Scientist: A lone phenylalanine sits among the valines and prolines of this site on the target, annotated as PTS family porter, enzyme I, from Actinomycetes. The target sequence is: MVVRAPFAARVLPLSGVPDPVFASGVVGPGLALEPSSQARCLTVHSPINGVVTKLKPHAAIVTSTGGASILVHLGIDTVNLRGKGFAALVDEGEIVAAGDPLIHWDLMPARAARLCVYVPLIVISGHETALLHGPDDLPARCTVLDPLFEVAALQ

The starting design, a 68-residue minibinder, is: MSEEQDELLDFIIDGDPEEEVERAEAAVGPITEAEVEELAEQMRAGRLPIVRQFLVLRYLRQQRRRRQ

In silico complex, binder last:
């Protein structure tokens, strides 16, 4: 299964995220995305085909038919914004294709609060998961639908 | 998805739910700094019971606060 870029960004290793819950890999493997420093708003697109199994103002989980779940977490500590700057474009339980819009994000509340706007993009499976490509093989930048990495289907 | 798995994802996304961590500590005891890396390795490998996963997540987030 190919995981695709949810928005235009600089691509970073997860270890660069300033929350060790994400950076340590205990949630799962993945990478981080940094929006352009010039971006005031963006649309977050689904990274895979699947079902939106969890939706919060600042985060979404999309689960494929193969059972792999992808977390897109918008910024760090952004739960503290209490929804400011985020607008859902879909409902929980909705079927989506890769590239379908999920959340509109106005980054200015996060920037005004001086929060990190890095976006962890993480595979959550609960079973063995092997990424077919490591983060060191990734481009420095991406745009919507660019392939970022592959996840082996769970058997 | 189990209720416990859903609560764990809510922890990851929404922060520290005090009641869930308190229940986990009551059930299996608190974790220590000495054992955290081993437990984190078990968690990365998918081998850590979910009740202990709450404690690892709490420790890692508290670790961030101590470094600030």
């Amino acid at each position: 299964m190919v995981v695709r870029a949810p928005f235009a960004a600089r691509v970073l290793p997860l270890s660069g995220v300033p929350d060790p819950v994400f950076a340590s890999g205990v949630v799962g493997p993945g990478l981080a995305l940094e929006p352009s420093s010039q971006a005031r708003c963006l649309t977050v697109h689904s990274p895979i085909n699947g079902v939106v199994t969890k939706l919060k103002p600042h985060a979404a989980i999309v689960t494929s038919t193969g059972g792999a779940s992808i977390l897109v977490h918008l910024g760090i500590d952004t739960v503290n914004l209490r929804g400011k700057g985020f607008a859902a474009l879909v409902d929980e339980g909705e079927i989506v294709a890769a590239g379908d819009p999920l959340i509109h994000w106005d980054l200015m509340p996060a920037r005004a609060a001086r929060l990190c706007v890095y976006v962890p993009l993480i595979v959550i499976s609960g079973h063995e998961t092997a990424l077919l490509h490591g983060p060191d093989d990734l481009p420095a930048r991406c745009t919507v639908l660019d392939p970022l990495f592959e996840v082996a289907a769970l058997q | 998805m189990s209720e416990e798995q859903d609560e764990l994802l809510d922890f990851i996304i929404d922060g520290d739910p005090e009641e869930e961590v308190e229940r986990a500590e009551a059930a299996v005891g608190p974790i220590t700094e000495a054992e955290v890396e081993e437990l984190a390795e078990q968690m990365r490998a998918g081998r850590l019971p979910i009740v202990r996963q709450f404690l690892v997540l709490r420790y890692l987030r508290q670790q961030r606060r101590r470094r600030q």

How does it sit?

Colleague: Its first helix meets target Phe22 and the strands around Lys54 and Lys56, while its third and fourth cover the target's Pro18 to Val26 stretch. Every structure here is computed rather than measured, as is every verdict on binding.

Scientist: The first step is Arg44Lys, in binder helix 3. The arginine lies against target Gly25 and Val26 and hydrogen-bonds to the Ser24 backbone. What happens?

Colleague: Predicted binding is essentially unchanged, so the starting sequence remains the working design. Lysine keeps the Gly25 and Val26 contacts without the hydrogen bond, which suggests that bond is dispensable.

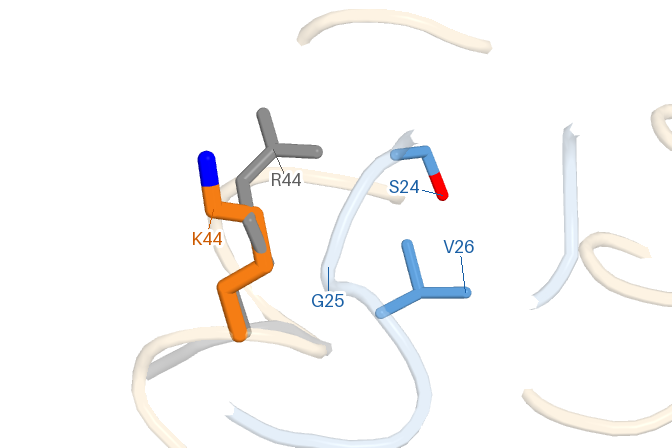
Arg44Lys beside target Ser24, Gly25 and Val26, with the old side chain gray, the new one orange and target residues blue. These views use one predicted model apiece and draw its polar contacts as dashes; the text goes by what most predictions agree on, which may be fewer bonds.

Scientist: And Ile13Leu/Arg44Glu? Besides that arginine, it replaces a helix 1 isoleucine nestled among target Lys54, Lys56, His58, Ala59 and Leu71, with a backbone hydrogen bond to His58.

Colleague: Predicted binding is greatly reduced, and the pair is dropped. The binder cannot be placed reliably, so there are no new contacts to interpret. The altered branching, the reversed charge or both could be responsible.

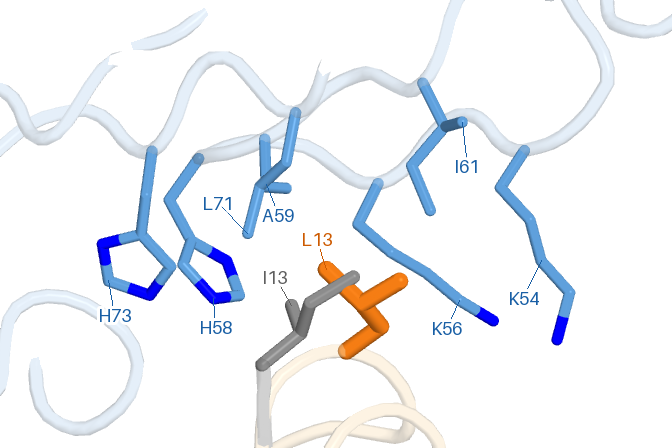
Ile13Leu among target Lys54, Lys56, His58, Ala59 and Leu71.

Scientist: What about Leu9Tyr, where the helix 1 leucine rests on target Lys54, Ile61 and Ile124?

Colleague: It is computed to be about neutral, and leucine stays. Tyrosine touches the same residues, so there seems to be room for a ring but no advantage.

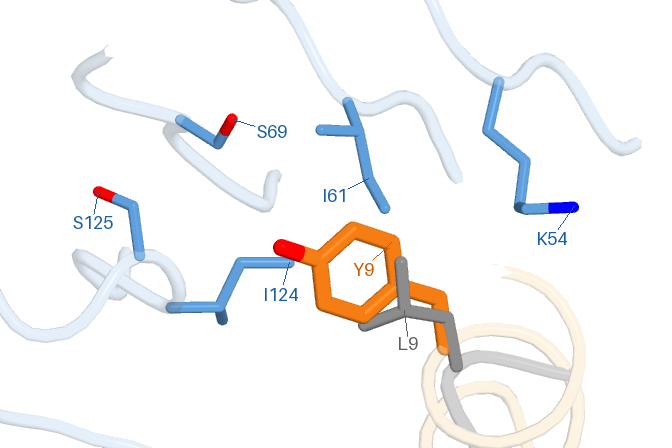
Leu9Tyr near target Lys54, Ile61 and Ile124.

Scientist: How does Arg44Ser fare, replacing the arginine that spans target Ser24 to Val26?

Colleague: It is computed to be unfavorable, so arginine remains. Serine only grazes that loop. Since lysine is tolerated, the position probably needs reach, and perhaps positive charge.

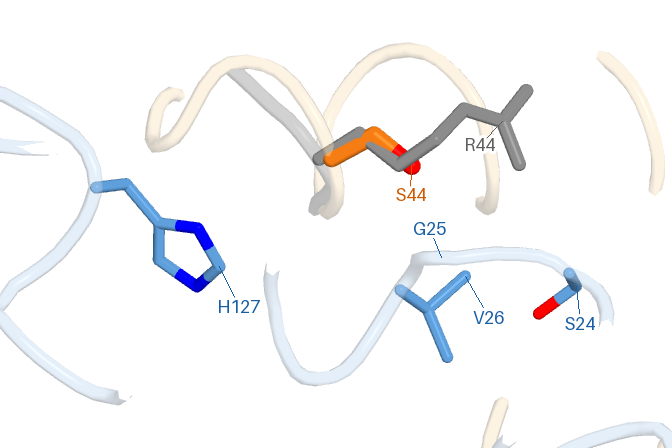
Arg44Ser beside target Ser24, Gly25 and Val26.

Scientist: Next is Tyr59Gln/Arg64Trp, in helix 4. The tyrosine has no lasting target contact. The arginine touches target Asp19 and Pro20, hydrogen-bonds to the Pro18 backbone and forms a salt bridge with Asp77.

Colleague: Predicted binding is improved, and this becomes the working design. Tryptophan lies against target Pro18 and Pro20, while Gln59 stays off the interface. Binder Ile12 gains target Val21, though Leu60 loses it and Ile13 loses target Lys54. Aromatic rings stack well on prolines, which may outweigh the lost salt bridge, but neither mutation is tested alone.

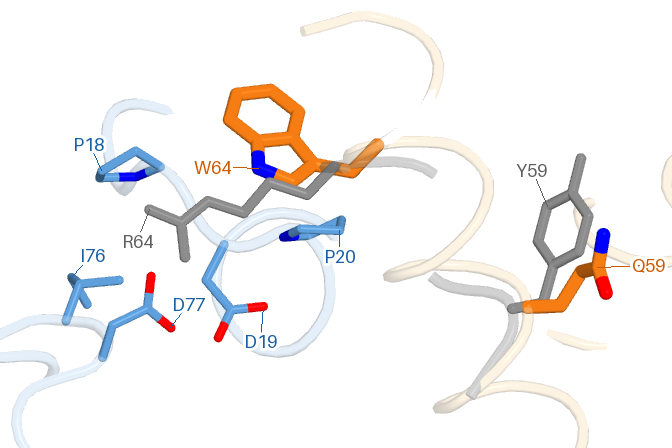
Tyr59Gln/Arg64Trp, with target Pro18, Asp19, Pro20 and Asp77.

Scientist: Then Leu60Val/Arg61Phe, on the same helix? The leucine touches target Pro20 and Val26, and the arginine rests on Val21 and pairs with Asp19.

Colleague: The pair is computed to be strongly unfavorable and is discarded. Val60 touches target Pro20 and Val21, while Phe61 keeps Val21 but cannot form the salt bridge. Binder Trp64 also slips off target Pro18. The lost charge pairing is a plausible cause, though the shorter valine may contribute.

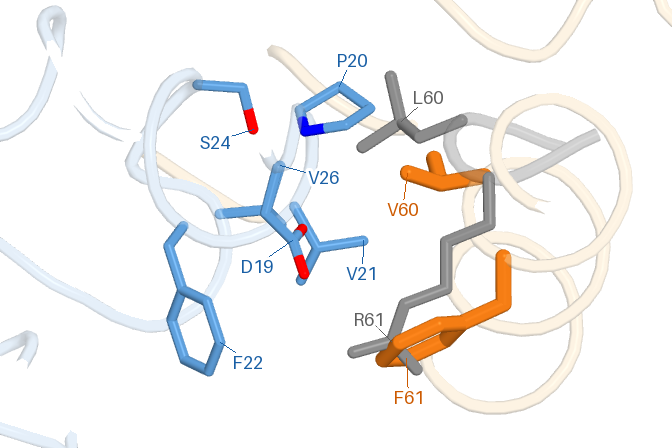
Leu60Val/Arg61Phe near target Asp19, Pro20, Val21 and Val26.

Scientist: What of Leu9Tyr/Ile13Trp? Leu9 contacts target Lys54, Ile61 and Ile124, and Ile13 now sits among Lys56, His58, Ala59, Leu71 and His73.

Colleague: Predicted binding is sharply reduced, so neither is kept. Tyr9 loses target Lys54. Trp13 shifts toward Lys54 and Ile61, giving up His73 and the His58 hydrogen bond, and binder Asp14 loses its salt bridge to target Lys56. Leu9Tyr alone is neutral in the starting design, so the tryptophan's bulk is the likelier problem.

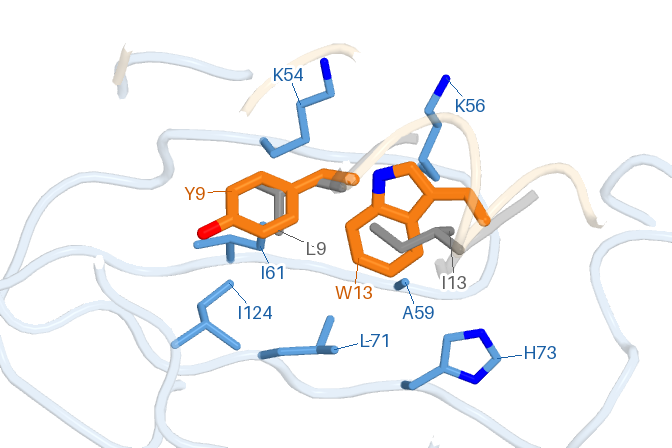
Leu9Tyr/Ile13Trp near target Lys54, Lys56, Ile61, Leu71 and Ile124.

Scientist: Val51Ala trims a helix 4 residue with no regular target contact. Does it matter?

Colleague: Predicted binding stays about level, and valine is retained. Alanine does not engage the target either.

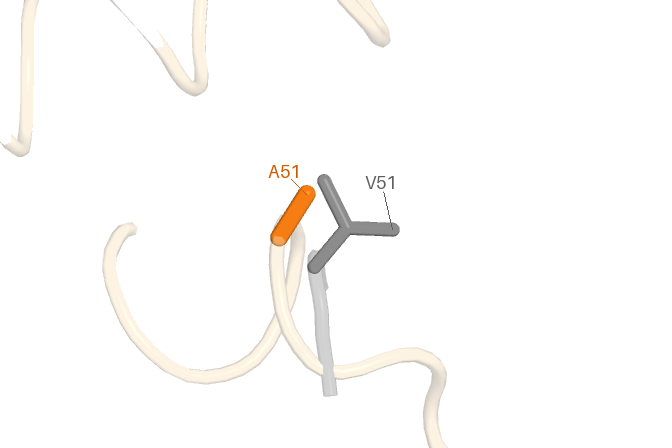
Val51Ala, with no target residue close enough to be drawn.

Scientist: And Leu57Phe/Arg61Trp? Both helix 4 residues touch target Val21, and the arginine also pairs with Asp19.

Colleague: This step is computed to be highly unfavorable and is set aside. Phe57 spreads onto target Val26 and Val27, while Trp61 touches Pro20 and Val21 and trades the Asp19 salt bridge for a hydrogen bond. Binder Ile12 loses target Val21, and Asp14 loses target Val79. Crowding or the missing charge could explain it.

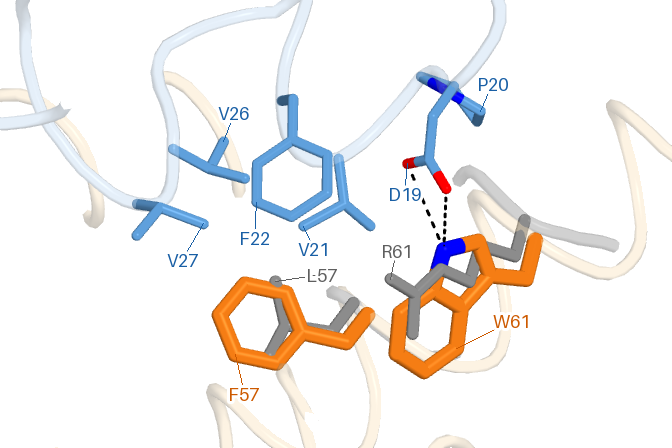
Leu57Phe/Arg61Trp near target Asp19, Val21, Val26 and Val27.

Scientist: Now Ile13Tyr/Asp14Ile. Ile13 fills its pocket by target His58, and Asp14 touches Val79 and forms a salt bridge with Lys56.

Colleague: Predicted binding is much reduced, so both are rejected. Tyr13 keeps most of the pocket but loses the His58 contact and hydrogen bond. Ile14 merely brushes Val79 and cannot pair with Lys56. Either loss could be costly.

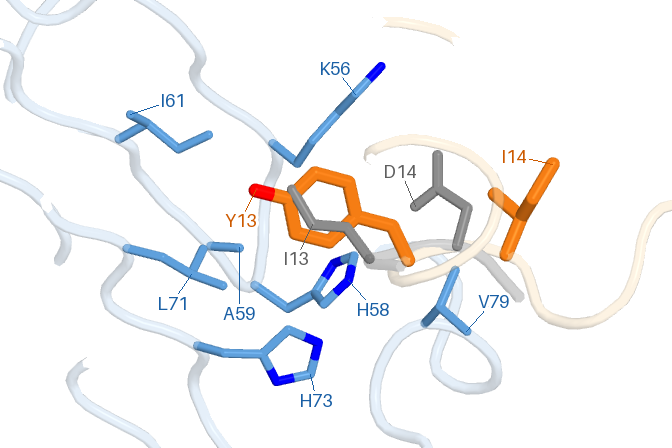
Ile13Tyr/Asp14Ile near target Lys56, His58, Leu71 and Val79.

Scientist: What does Leu57Val do, shortening the leucine that rests on target Val21?

Colleague: It is computed to be favorable and joins the working design. Valine keeps that contact, and binder Leu60 regains target Val21. Binder Asp14 leaves target Val79 and settles against Lys56. A smaller side chain may let the helices seat better.

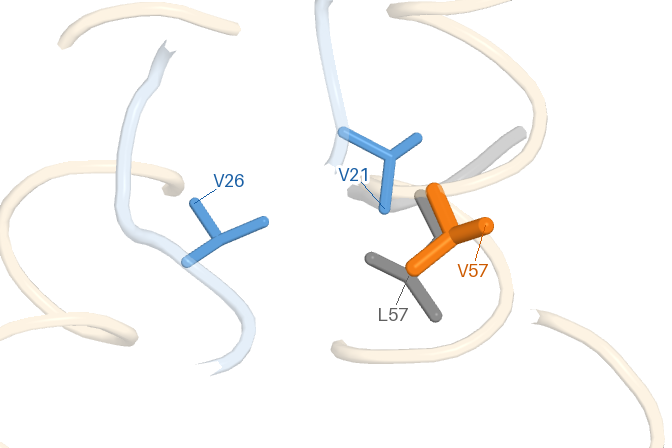
Leu57Val beside target Val21 and Val26.

Scientist: How about Ala45Leu, at a helix 3 position with no persistent target contact?

Colleague: Predicted binding is practically unchanged, and alanine stays. Leucine finds no stable partner on the target either.

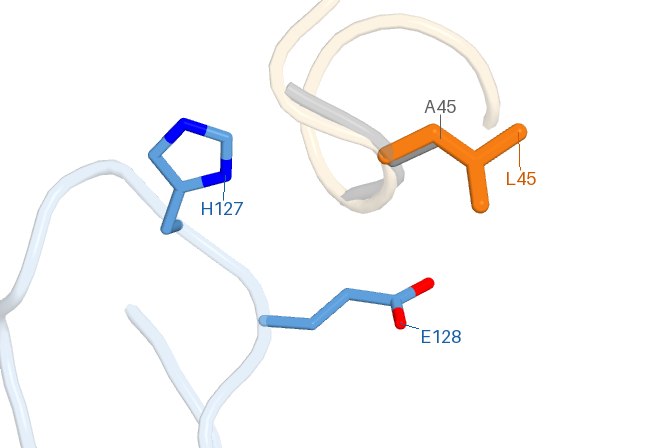
Ala45Leu with target His127 and Glu128.

Scientist: Next is Asp10Asn/Arg44Tyr. Asp10 forms salt bridges with target Lys54 and Lys56, and Arg44 lies along Ser24 to Val26.

Colleague: With these, predicted binding is reduced, and they are not carried forward. Asn10 still hydrogen-bonds to both lysines, but without a charge. Tyr44 keeps target Gly25 and makes a backbone hydrogen bond with His127, while it and binder Leu60 both lose target Val26. Weaker electrostatics and poorer coverage of that valine may each play a part.

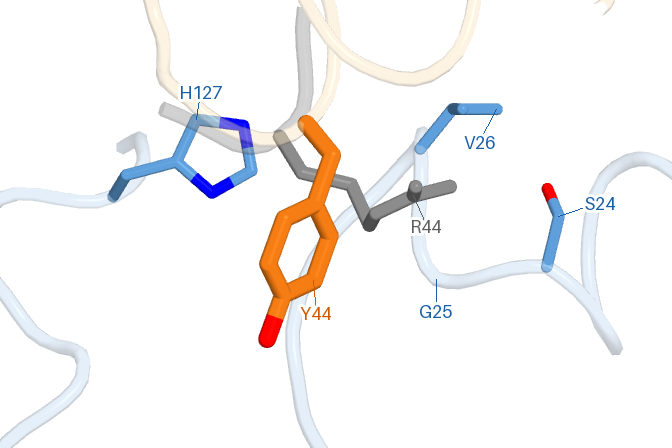
Arg44Tyr near target Ser24, Gly25, Val26 and His127.

Scientist: And Ala40Val/Trp64His? The helix 3 alanine just skims target Val26, and the tryptophan covers Pro18 and Pro20.

Colleague: The pair is computed to be roughly neutral, so the working design stands. Val40 makes firmer contact with target Val26, while His64 keeps only Pro20. A gain and a loss may cancel, or both may matter little.

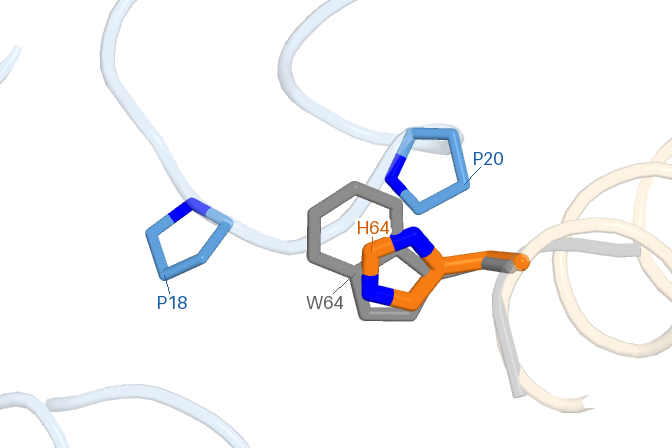
Trp64His beside target Pro18 and Pro20.

Scientist: What about Val57Tyr, replacing the valine against target Val21?

Colleague: Predicted binding is severely reduced, and valine stays. Tyrosine extends to target Val26 and Val27, but binder Ile12 loses target Val21, as it does alongside Phe57. A ring here probably crowds out its neighbor despite making contacts of its own.

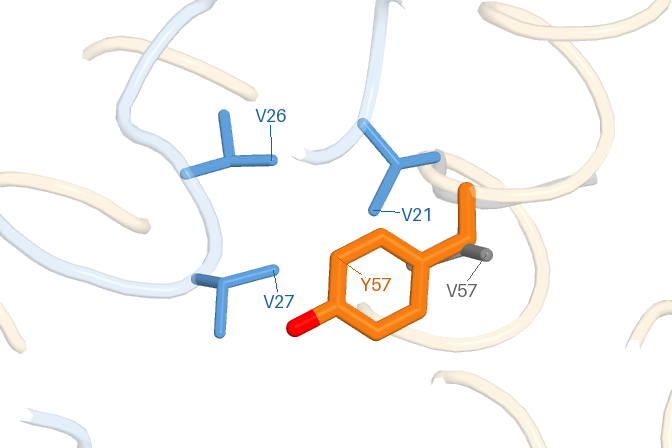
Val57Tyr near target Val21, Val26 and Val27.

Scientist: Then Ala40Val/Val56Leu? Ala40 hardly reaches target Val26, and Val56, in helix 4, has no consistent target contact.

Colleague: Predicted binding is improved, and both enter the working design. Val40 presses against target Val26 and Leu56 lightly touches it, although binder Leu60 loses it. Better nonpolar enclosure of that valine is a plausible reason, but neither mutation is isolated.

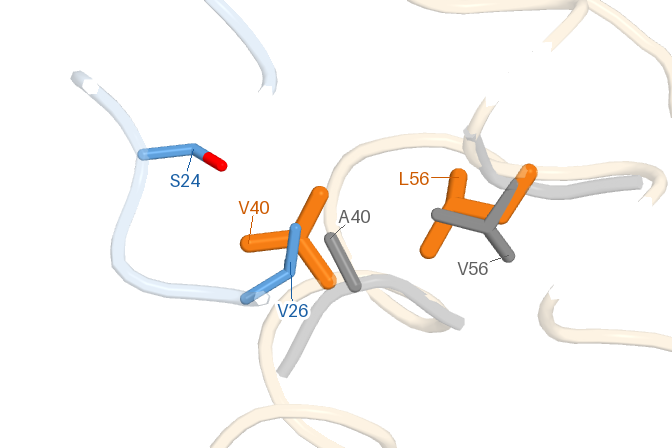
Ala40Val/Val56Leu beside target Ser24 and Val26.

Scientist: Which design is best overall?

Colleague: That last one, Ala40Val/Val56Leu/Leu57Val/Tyr59Gln/Arg64Trp. Its predicted binding is greatly improved over the start, and its interface is modelled with confidence. The sequence is: MSEEQDELLDFIIDGDPEEEVERAEAAVGPITEAEVEELVEQMRAGRLPIVRQFLLVRQLRQQWRRRQ

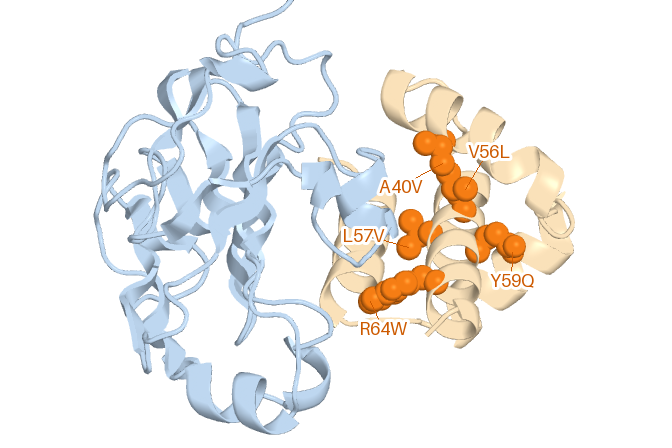
The final complex, with the target pale blue, the binder pale orange and side chains that differ from the start as orange spheres.

Scientist: So what does this target want from a binder?

Colleague: The predictions favor nonpolar side chains of the right size, flanked by complementary charges. On helix 1, that means Ile13 in the target's His58 pocket, Ile12 against Phe22, and Leu9 against Ile124. Binder Asp6, Asp10 and Asp14 pair with target Lys54 and Lys56.

Around target Val26, they favor binder Val40, Met43 and Leu56, with a long, basic residue at 44. Target Val21 suits a small Val57 alongside Leu60. In the final model, binder Trp64 covers target Pro18 and Pro20, while binder Arg61 and Arg65 pair with target Asp19 and Asp77, respectively.

They argue against a ring at binder position 57 or a short residue at 44. Replacing Ile13 or removing the charges at 10, 14 or 61 also looks risky, though that evidence comes only from paired mutations.